Side-chain changes in a minibinder against a PASTA domain-containing protein

Target, a PASTA domain-containing protein from Propionibacteriales: MLVPHVTGLALSQAIKRLRARGLRVGTVSKRPSARSRGTVLVQSNRTGSKLKSGSSVSLAIAAPLPIVPNTIGDNRFASQRELRRAGFSVRTTKHQTSSARAGTVIDQAPNGGNRARPGATVTITLAVKPPAPPPPTQENNCTPGYSPCLPPAPDYDCAGGSGDGPAYADGPIYITGSDPYDLDADADGVACE

Starting minibinder: DYNNELSPDEMLEAYVKAIKHPKELKRLKKEFEEVKKNYDEDSPEGKKAFKKLFDQMEDVAAQ

Structure prediction before any mutation:
Amino acid sequence: MLVPHVTGLALSQAIKRLRARGLRVGTVSKRPSARSRGTVLVQSNRTGSKLKSGSSVSLAIAAPLPIVPNTIGDNRFASQRELRRAGFSVRTTKHQTSSARAGTVIDQAPNGGNRARPGATVTITLAVKPPAPPPPTQENNCTPGYSPCLPPAPDYDCAGGSGDGPAYADGPIYITGSDPYDLDADADGVACE
Amino acid sequence: DYNNELSPDEMLEAYVKAIKHPKELKRLKKEFEEVKKNYDEDSPEGKKAFKKLFDQMEDVAAQ
Repeated sequence: MLVPHVTGLALSQAIKRLRARGLRVGTVSKRPSARSRGTVLVQSNRTGSKLKSGSSVSLAIAAPLPIVPNTIGDNRFASQRELRRAGFSVRTTKHQTSSARAGTVIDQAPNGGNRARPGATVTITLAVKPPAPPPPTQENNCTPGYSPCLPPAPDYDCAGGSGDGPAYADGPIYITGSDPYDLDADADGVACE
Repeated sequence: DYNNELSPDEMLEAYVKAIKHPKELKRLKKEFEEVKKNYDEDSPEGKKAFKKLFDQMEDVAAQ
């Protein structure tokens, strides 16, 4: 009896085709797949192989990919345990924020409820507190976005340059936010050097 | 060591979709529950009993 081609068929169709050739279904196993549930993925004997009448052909069929658990709001240990129990690998990243309790999962990729292959990496993002700001200077009147403190003025130029002021900054000046005076002409994050 | 074979419950689910005869399906489900009640599925006797049942389901599914 020649083994028919049954991969890509639903299991019910594969059963009928095998029986039409005097063959039977052997062991049926499952494999996670994006293909429709119950689709034959693998047959144990190649198409066109010769088998005795009544011989069995073992099949692997598609099972649904596992669902990624939602662990948003969990602590790191709970998230990792749940994701690993579901069969996934875990990668952790960090995001500085004060809008969530430190150590909680604030983002997850893939999101909870999505399907992914067994062993796929799920990336969780943990909230971490931003670094404490430096202590204020004697003068708390600093232009935002500069370090060290740059007191407000109508305009700044770099000391030793050709600008006309009225204020002059000695470098290096580090850009920690915006650059309202345009002191960092090459946008490398350091001005007046 | 993964056991990727379908369990008896998973096999039932797969073959239920293939069987078009309502009376045969009801009878075979009843027989499935009797085999499940009376046998340990991991024992040699249980495996033989389930195999006999699923051979019947295969025959009915091929009709």

All structures and effects described here are computed predictions, and none has been checked by experiment.

Step 1. A18Q and A61S were made in the starting design, which served as the first template (the best design so far). Binder A18, in helix 1, rested against target S12, while A61, in helix 3, grazed target I15 and K16. Predicted affinity was lower, and the variant could not be placed reliably on the target. Either position may have lacked room for a larger, polar side chain.

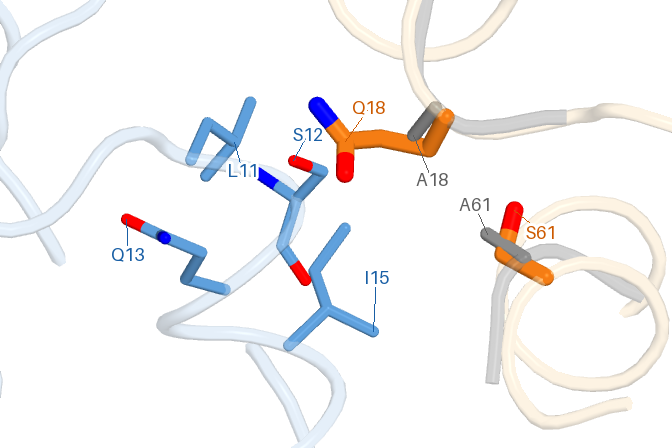
A18Q and A61S laid onto the template's pose, with old side chains in gray, new ones in orange and target L11, S12, Q13 and I15 in blue. In every panel, a dashed line is a polar contact in that particular model; some don't hold up in repeat predictions, and the text doesn't count them.

Step 2. N4I altered the binder's N-terminal loop, where N4 formed a backbone-to-backbone hydrogen bond with K30 on a target strand. The change gave higher predicted affinity and was carried forward. I4 kept the hydrogen bond and also packed against K30. Its branched, nonpolar side chain probably suited both an extended backbone and the hydrocarbon stem of the lysine.

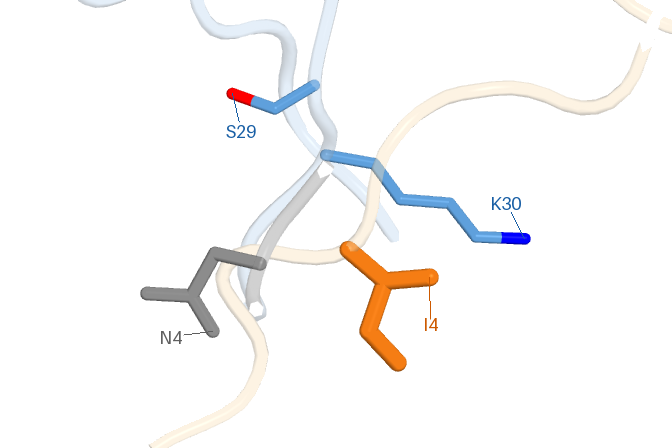
N4I beside target S29 and K30.

Step 3. K47R and K51Q replaced two lysines in binder helix 3, neither in steady contact with the target. Predicted affinity was lower than the template's. The new residues made no lasting contact either, so the interface offered no explanation.

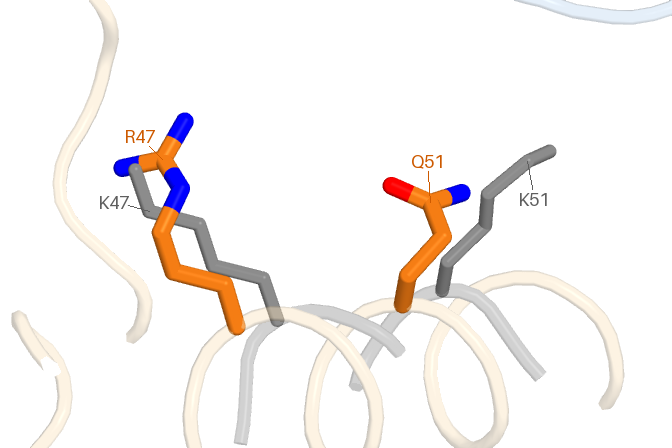
K47R and K51Q, with no target residue near enough to be drawn.

Step 4. N3Q was combined with A18D. Binder N3 lay loosely along target S29, K30 and R31, and A18 sat against target S12. The pair had lower predicted affinity, although Q3 hydrogen-bonded to S29 and R31, and D18 formed salt bridges with target K16 and R19. Binder D59 lost its own bridge to R19, and E58 stopped packing on target V25. The new polar contacts may have come at the expense of those made by helix 3.

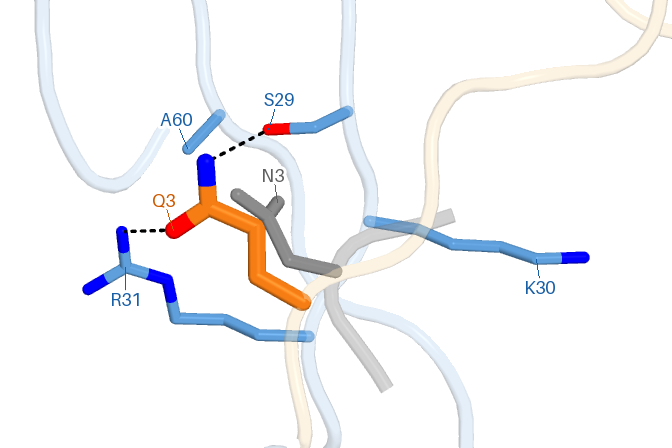
N3Q with target S29, K30, R31 and A60.

Step 5. L6T and K17N came next. In the binder's loop, L6 made a backbone hydrogen bond with target V28 and nestled among V28, S29, K30 and I61, whereas K17 in helix 1 only brushed target S12. Predicted affinity came out lower. The binder shifted, T6 retained only packing on S29, and N17 lay marginally against target R37. Helix 1 gained some contacts, but binder I4 lost K30 and E5 lost target T27. Threonine was probably too short and polar to anchor the loop, though K17N may have contributed.

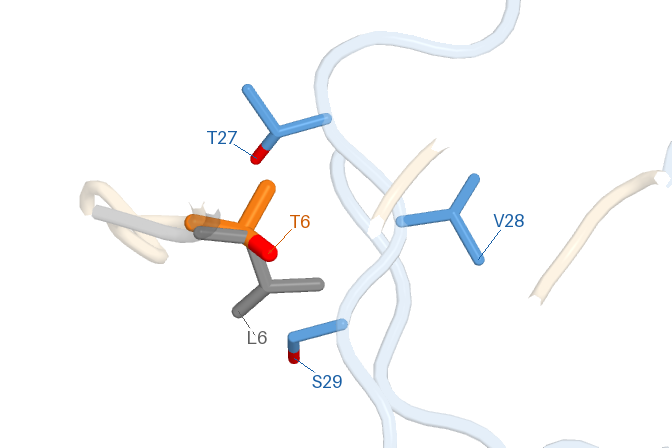
L6T near target T27, V28 and S29, with the old binder laid onto the new pose.

Step 6. K17S was made alone, removing the binder lysine that skimmed target S12. The result was lower predicted affinity. S17 had no steady target contact, and a salt bridge appeared between binder E58 and target R19. These contacts did not explain the loss, but serine's weaker preference for helices might have played a part.

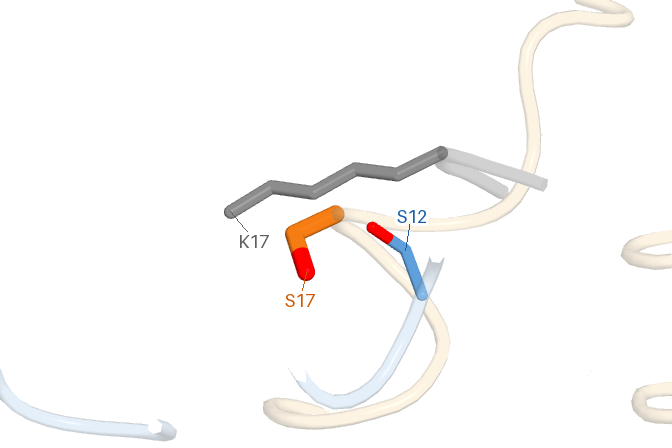
K17S near target S12.

Step 7. I4D and E10Y changed two binder residues that met target K30, I4 through its backbone and packing, and E10, in helix 1, through a salt bridge. Predicted affinity was far lower, and no dependable binding arrangement emerged. Losing nonpolar cover and a charge partner for the same lysine was a plausible cause, but the two effects could not be separated.

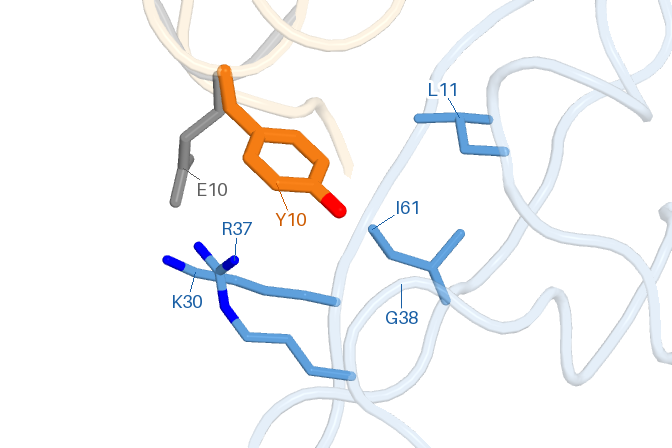
E10Y laid onto the template's pose, with target L11, K30, R37, G38 and I61.

Step 8. I4W put a large aromatic ring in place of the binder isoleucine lying against target K30. This variant was lower in predicted affinity, and its position on the target was uncertain. Nonpolar character alone was apparently not enough, and the site seemed to favor a compact side chain.

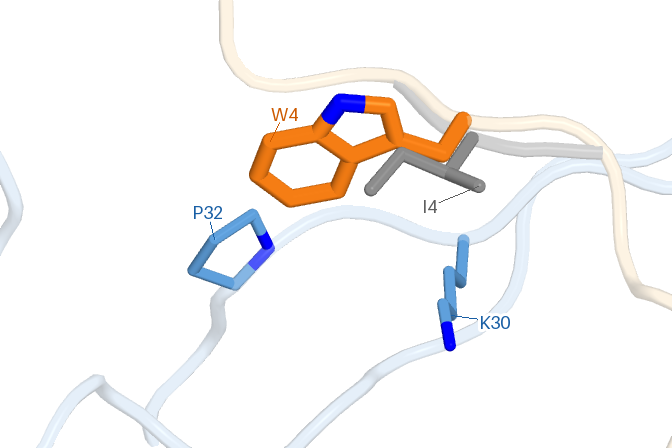
I4W beside target K30 and P32.

Step 9. A61G removed a methyl group near the end of binder helix 3 that made slight contact with target K16. Predicted affinity was essentially unchanged, and the template was retained. The G61 backbone hydrogen-bonded to target R19 and binder A18 gained packing on target I15, while binder D59 lost its salt bridge to R19. The gains and loss may have balanced out.

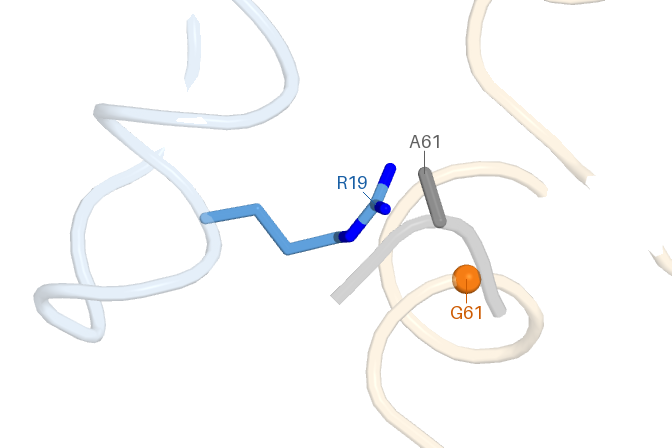
A61G with target R19.

Step 10. Y2T and E5R both fell in the binder's N-terminal loop. Y2 made glancing contact with target K30, R31 and P32, and E5 leaned on target T27. With higher predicted affinity, the variant became the template. T2 and R5 touched the same residues as their predecessors, so the contacts showed neither why it improved nor which change mattered.

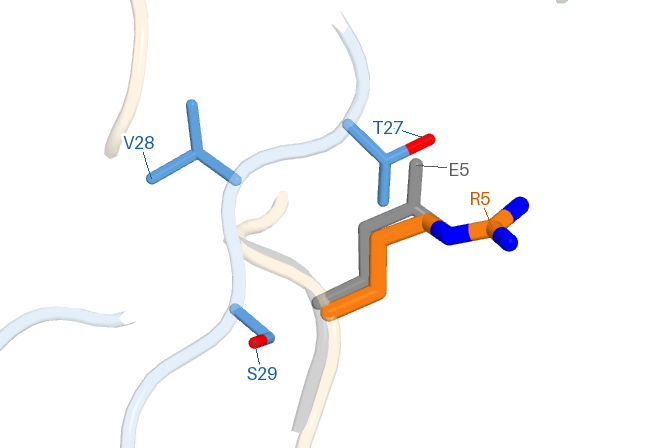
E5R alongside target T27, V28 and S29.

Step 11. E58G removed a side chain from binder helix 3 that packed on target R24 and V25, formed a salt bridge with R24 and hydrogen-bonded to the V25 backbone. Predicted affinity was higher, and the change was kept. G58 only grazed target R19, while binder D55 lost a backbone hydrogen bond to R24 and D59 lost a salt bridge to it. Contacts alone did not account for the gain. The glutamate's interactions may not have repaid the cost of stripping water from its charge.

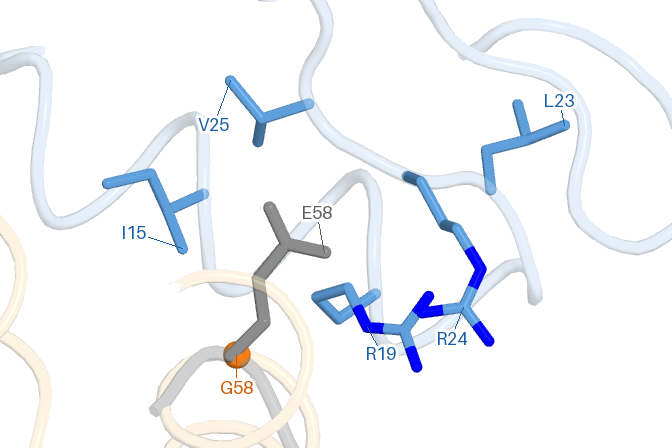
E58G with target I15, R19, L23, R24 and V25.

Step 12. N3L and A14F were introduced together. Binder N3 now packed on target S29 and hydrogen-bonded to R31, and A14, in helix 1, touched target L11. Together they yielded higher predicted affinity, and both entered the template. In a shifted pose, L3 lay against S29 and R31, and F14 reached beyond L11 to target G38 and I61. The ring probably covered a nonpolar patch that alanine could not span, although its share of the gain was not isolated.

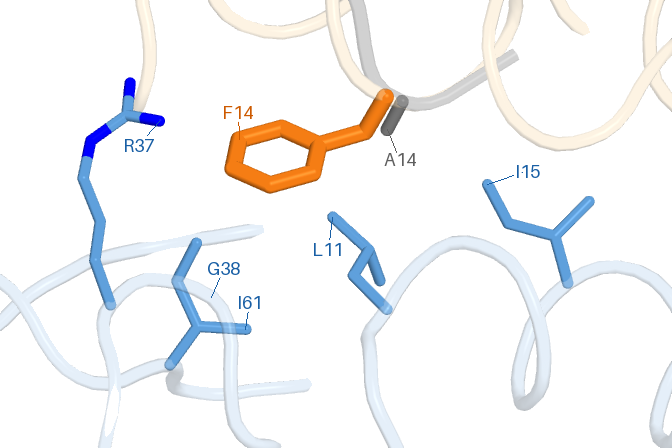
A14F among target L11, I15, R37, G38 and I61.

Step 13. L6F was paired with D55E. Binder L6 still sat among target V28, S29, K30 and I61, and D55, in helix 3, packed on target R24 and formed a salt bridge with it. Predicted affinity was much lower, with no trustworthy placement of the binder. Since D55E preserved the charge, crowding by the rigid ring at position 6 seemed the likelier cause, though the longer acid could not be excluded.

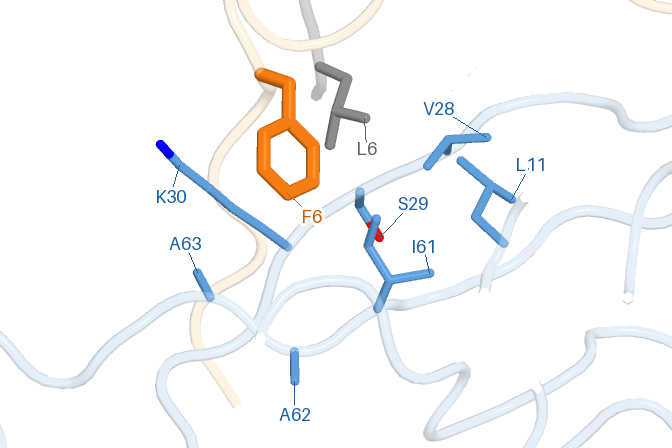
L6F with target L11, V28, S29, K30, I61, A62 and A63.

Step 14. E13Y and A18P both altered binder helix 1, where E13 formed a salt bridge with target R37 and A18 rested on target S12 and K16. Far lower predicted affinity followed. The pose moved, Y13 packed on R37 without the charge pairing, P18 touched the same residues as alanine, and binder F14 gained a backbone hydrogen bond to S12. Proline lacks the amide hydrogen that a helix uses, so distortion may have added to the loss of the bridge.

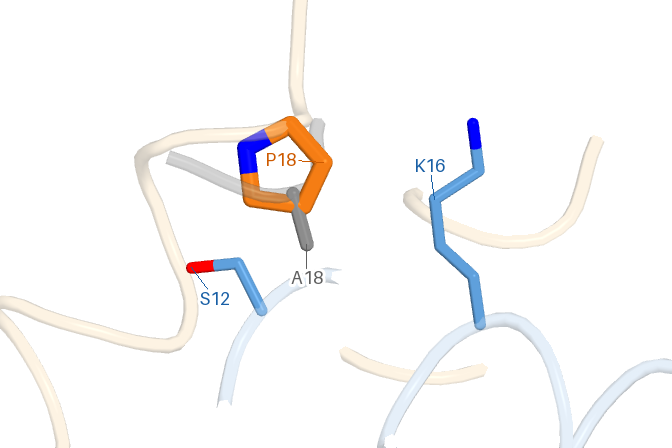
A18P beside target S12 and K16.

Step 15. E13A alone removed the binder carboxylate paired with target R37. Predicted affinity was lower. A13 made no steady contact with the target, and the binder changed position. The salt bridge therefore appeared to help hold helix 1 in place, consistent with step 14.

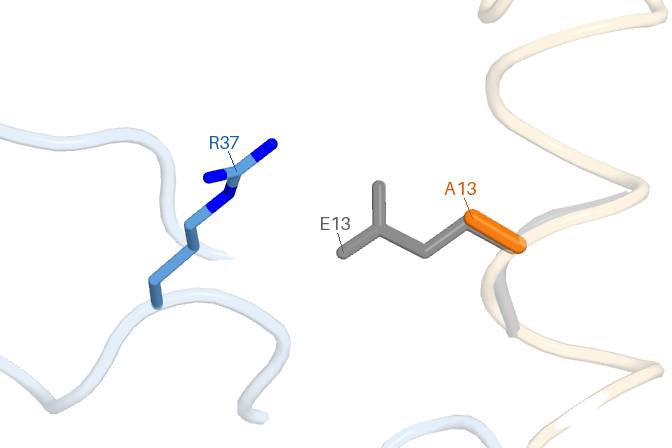
E13A near target R37.

Step 16. I4V and R5E shortened the binder residue against target K30 and restored the original glutamate against target T27. Predicted affinity stayed about level, and neither change was adopted. V4 preserved the backbone hydrogen bond and packing, and E5 still met T27. Unless opposing effects cancelled, valine was an adequate substitute and the charge at position 5 mattered little.

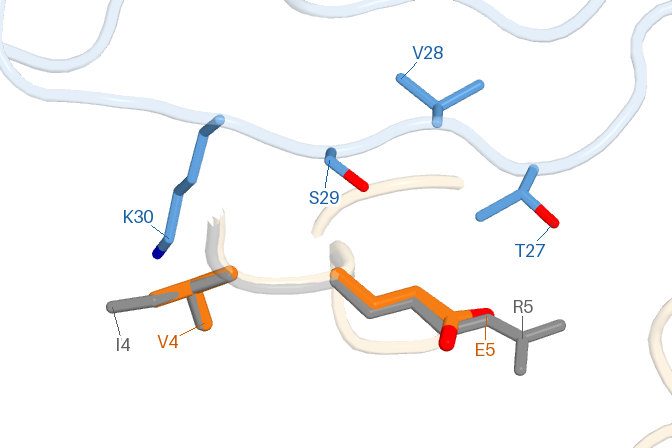
I4V and R5E along target T27, V28, S29 and K30.

Step 17. L6Y, on its own, replaced the binder leucine that was hydrogen-bonded to the target V28 backbone and packed among V28, S29, K30 and I61. The variant had far lower predicted affinity and no well-defined pose. Together with the threonine and phenylalanine variants, this suggested a site fitted closely to leucine's size and shape.

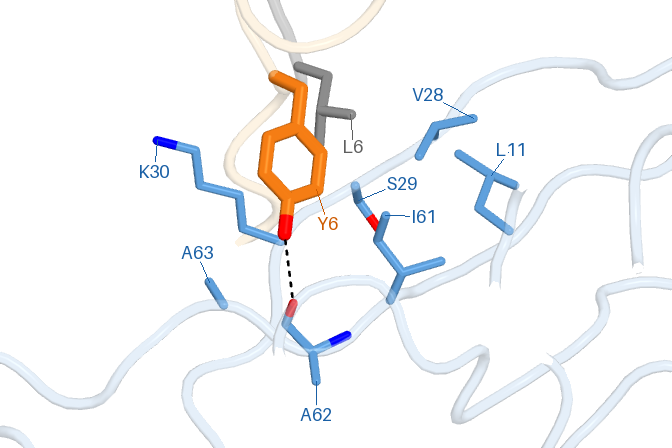
L6Y with target L11, V28, S29, K30, I61, A62 and A63.

The best design overall was the template from step 12, carrying Y2T, N3L, N4I, E5R, A14F and E58G. Its interface was modelled with confidence, and its predicted affinity was far higher than that of the starting design.

Final minibinder: DTLIRLSPDEMLEFYVKAIKHPKELKRLKKEFEEVKKNYDEDSPEGKKAFKKLFDQMGDVAAQ

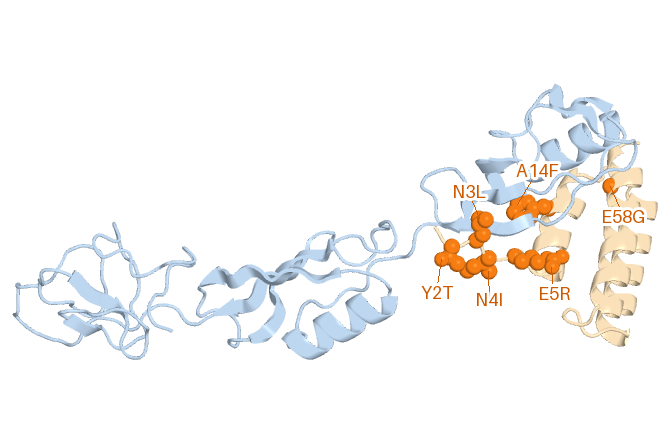
The final complex, with the target in pale blue, the binder in pale orange and side chains that differ from the start as orange spheres.

For this target, the predictions favored a binder loop whose backbone paired with the target strand at V28 and K30. That loop did best with a compact, branched nonpolar residue at position 4 and leucine at position 6, while position 5 appeared tolerant of either charge. On helix 1, the favored design placed F14 against target L11, G38 and I61, with M11 on target V28 and Y15 on target I15, though binder positions 11 and 15 were never varied. Acidic binder residues met the surrounding positive charges of the target: E10 with K30, E13 with R37, D55 with R24 and D59 with R19. Of these, only E13 was shown in isolation to support predicted affinity.

The predictions argued against aromatic rings at binder positions 4 and 6, removal of the acid at 13, and serine at 17. Every replacement of A18 also fared worse, although each came with a second change. Additional salt bridges were no guarantee of improvement, since glycine was favored over a well-connected glutamate at position 58.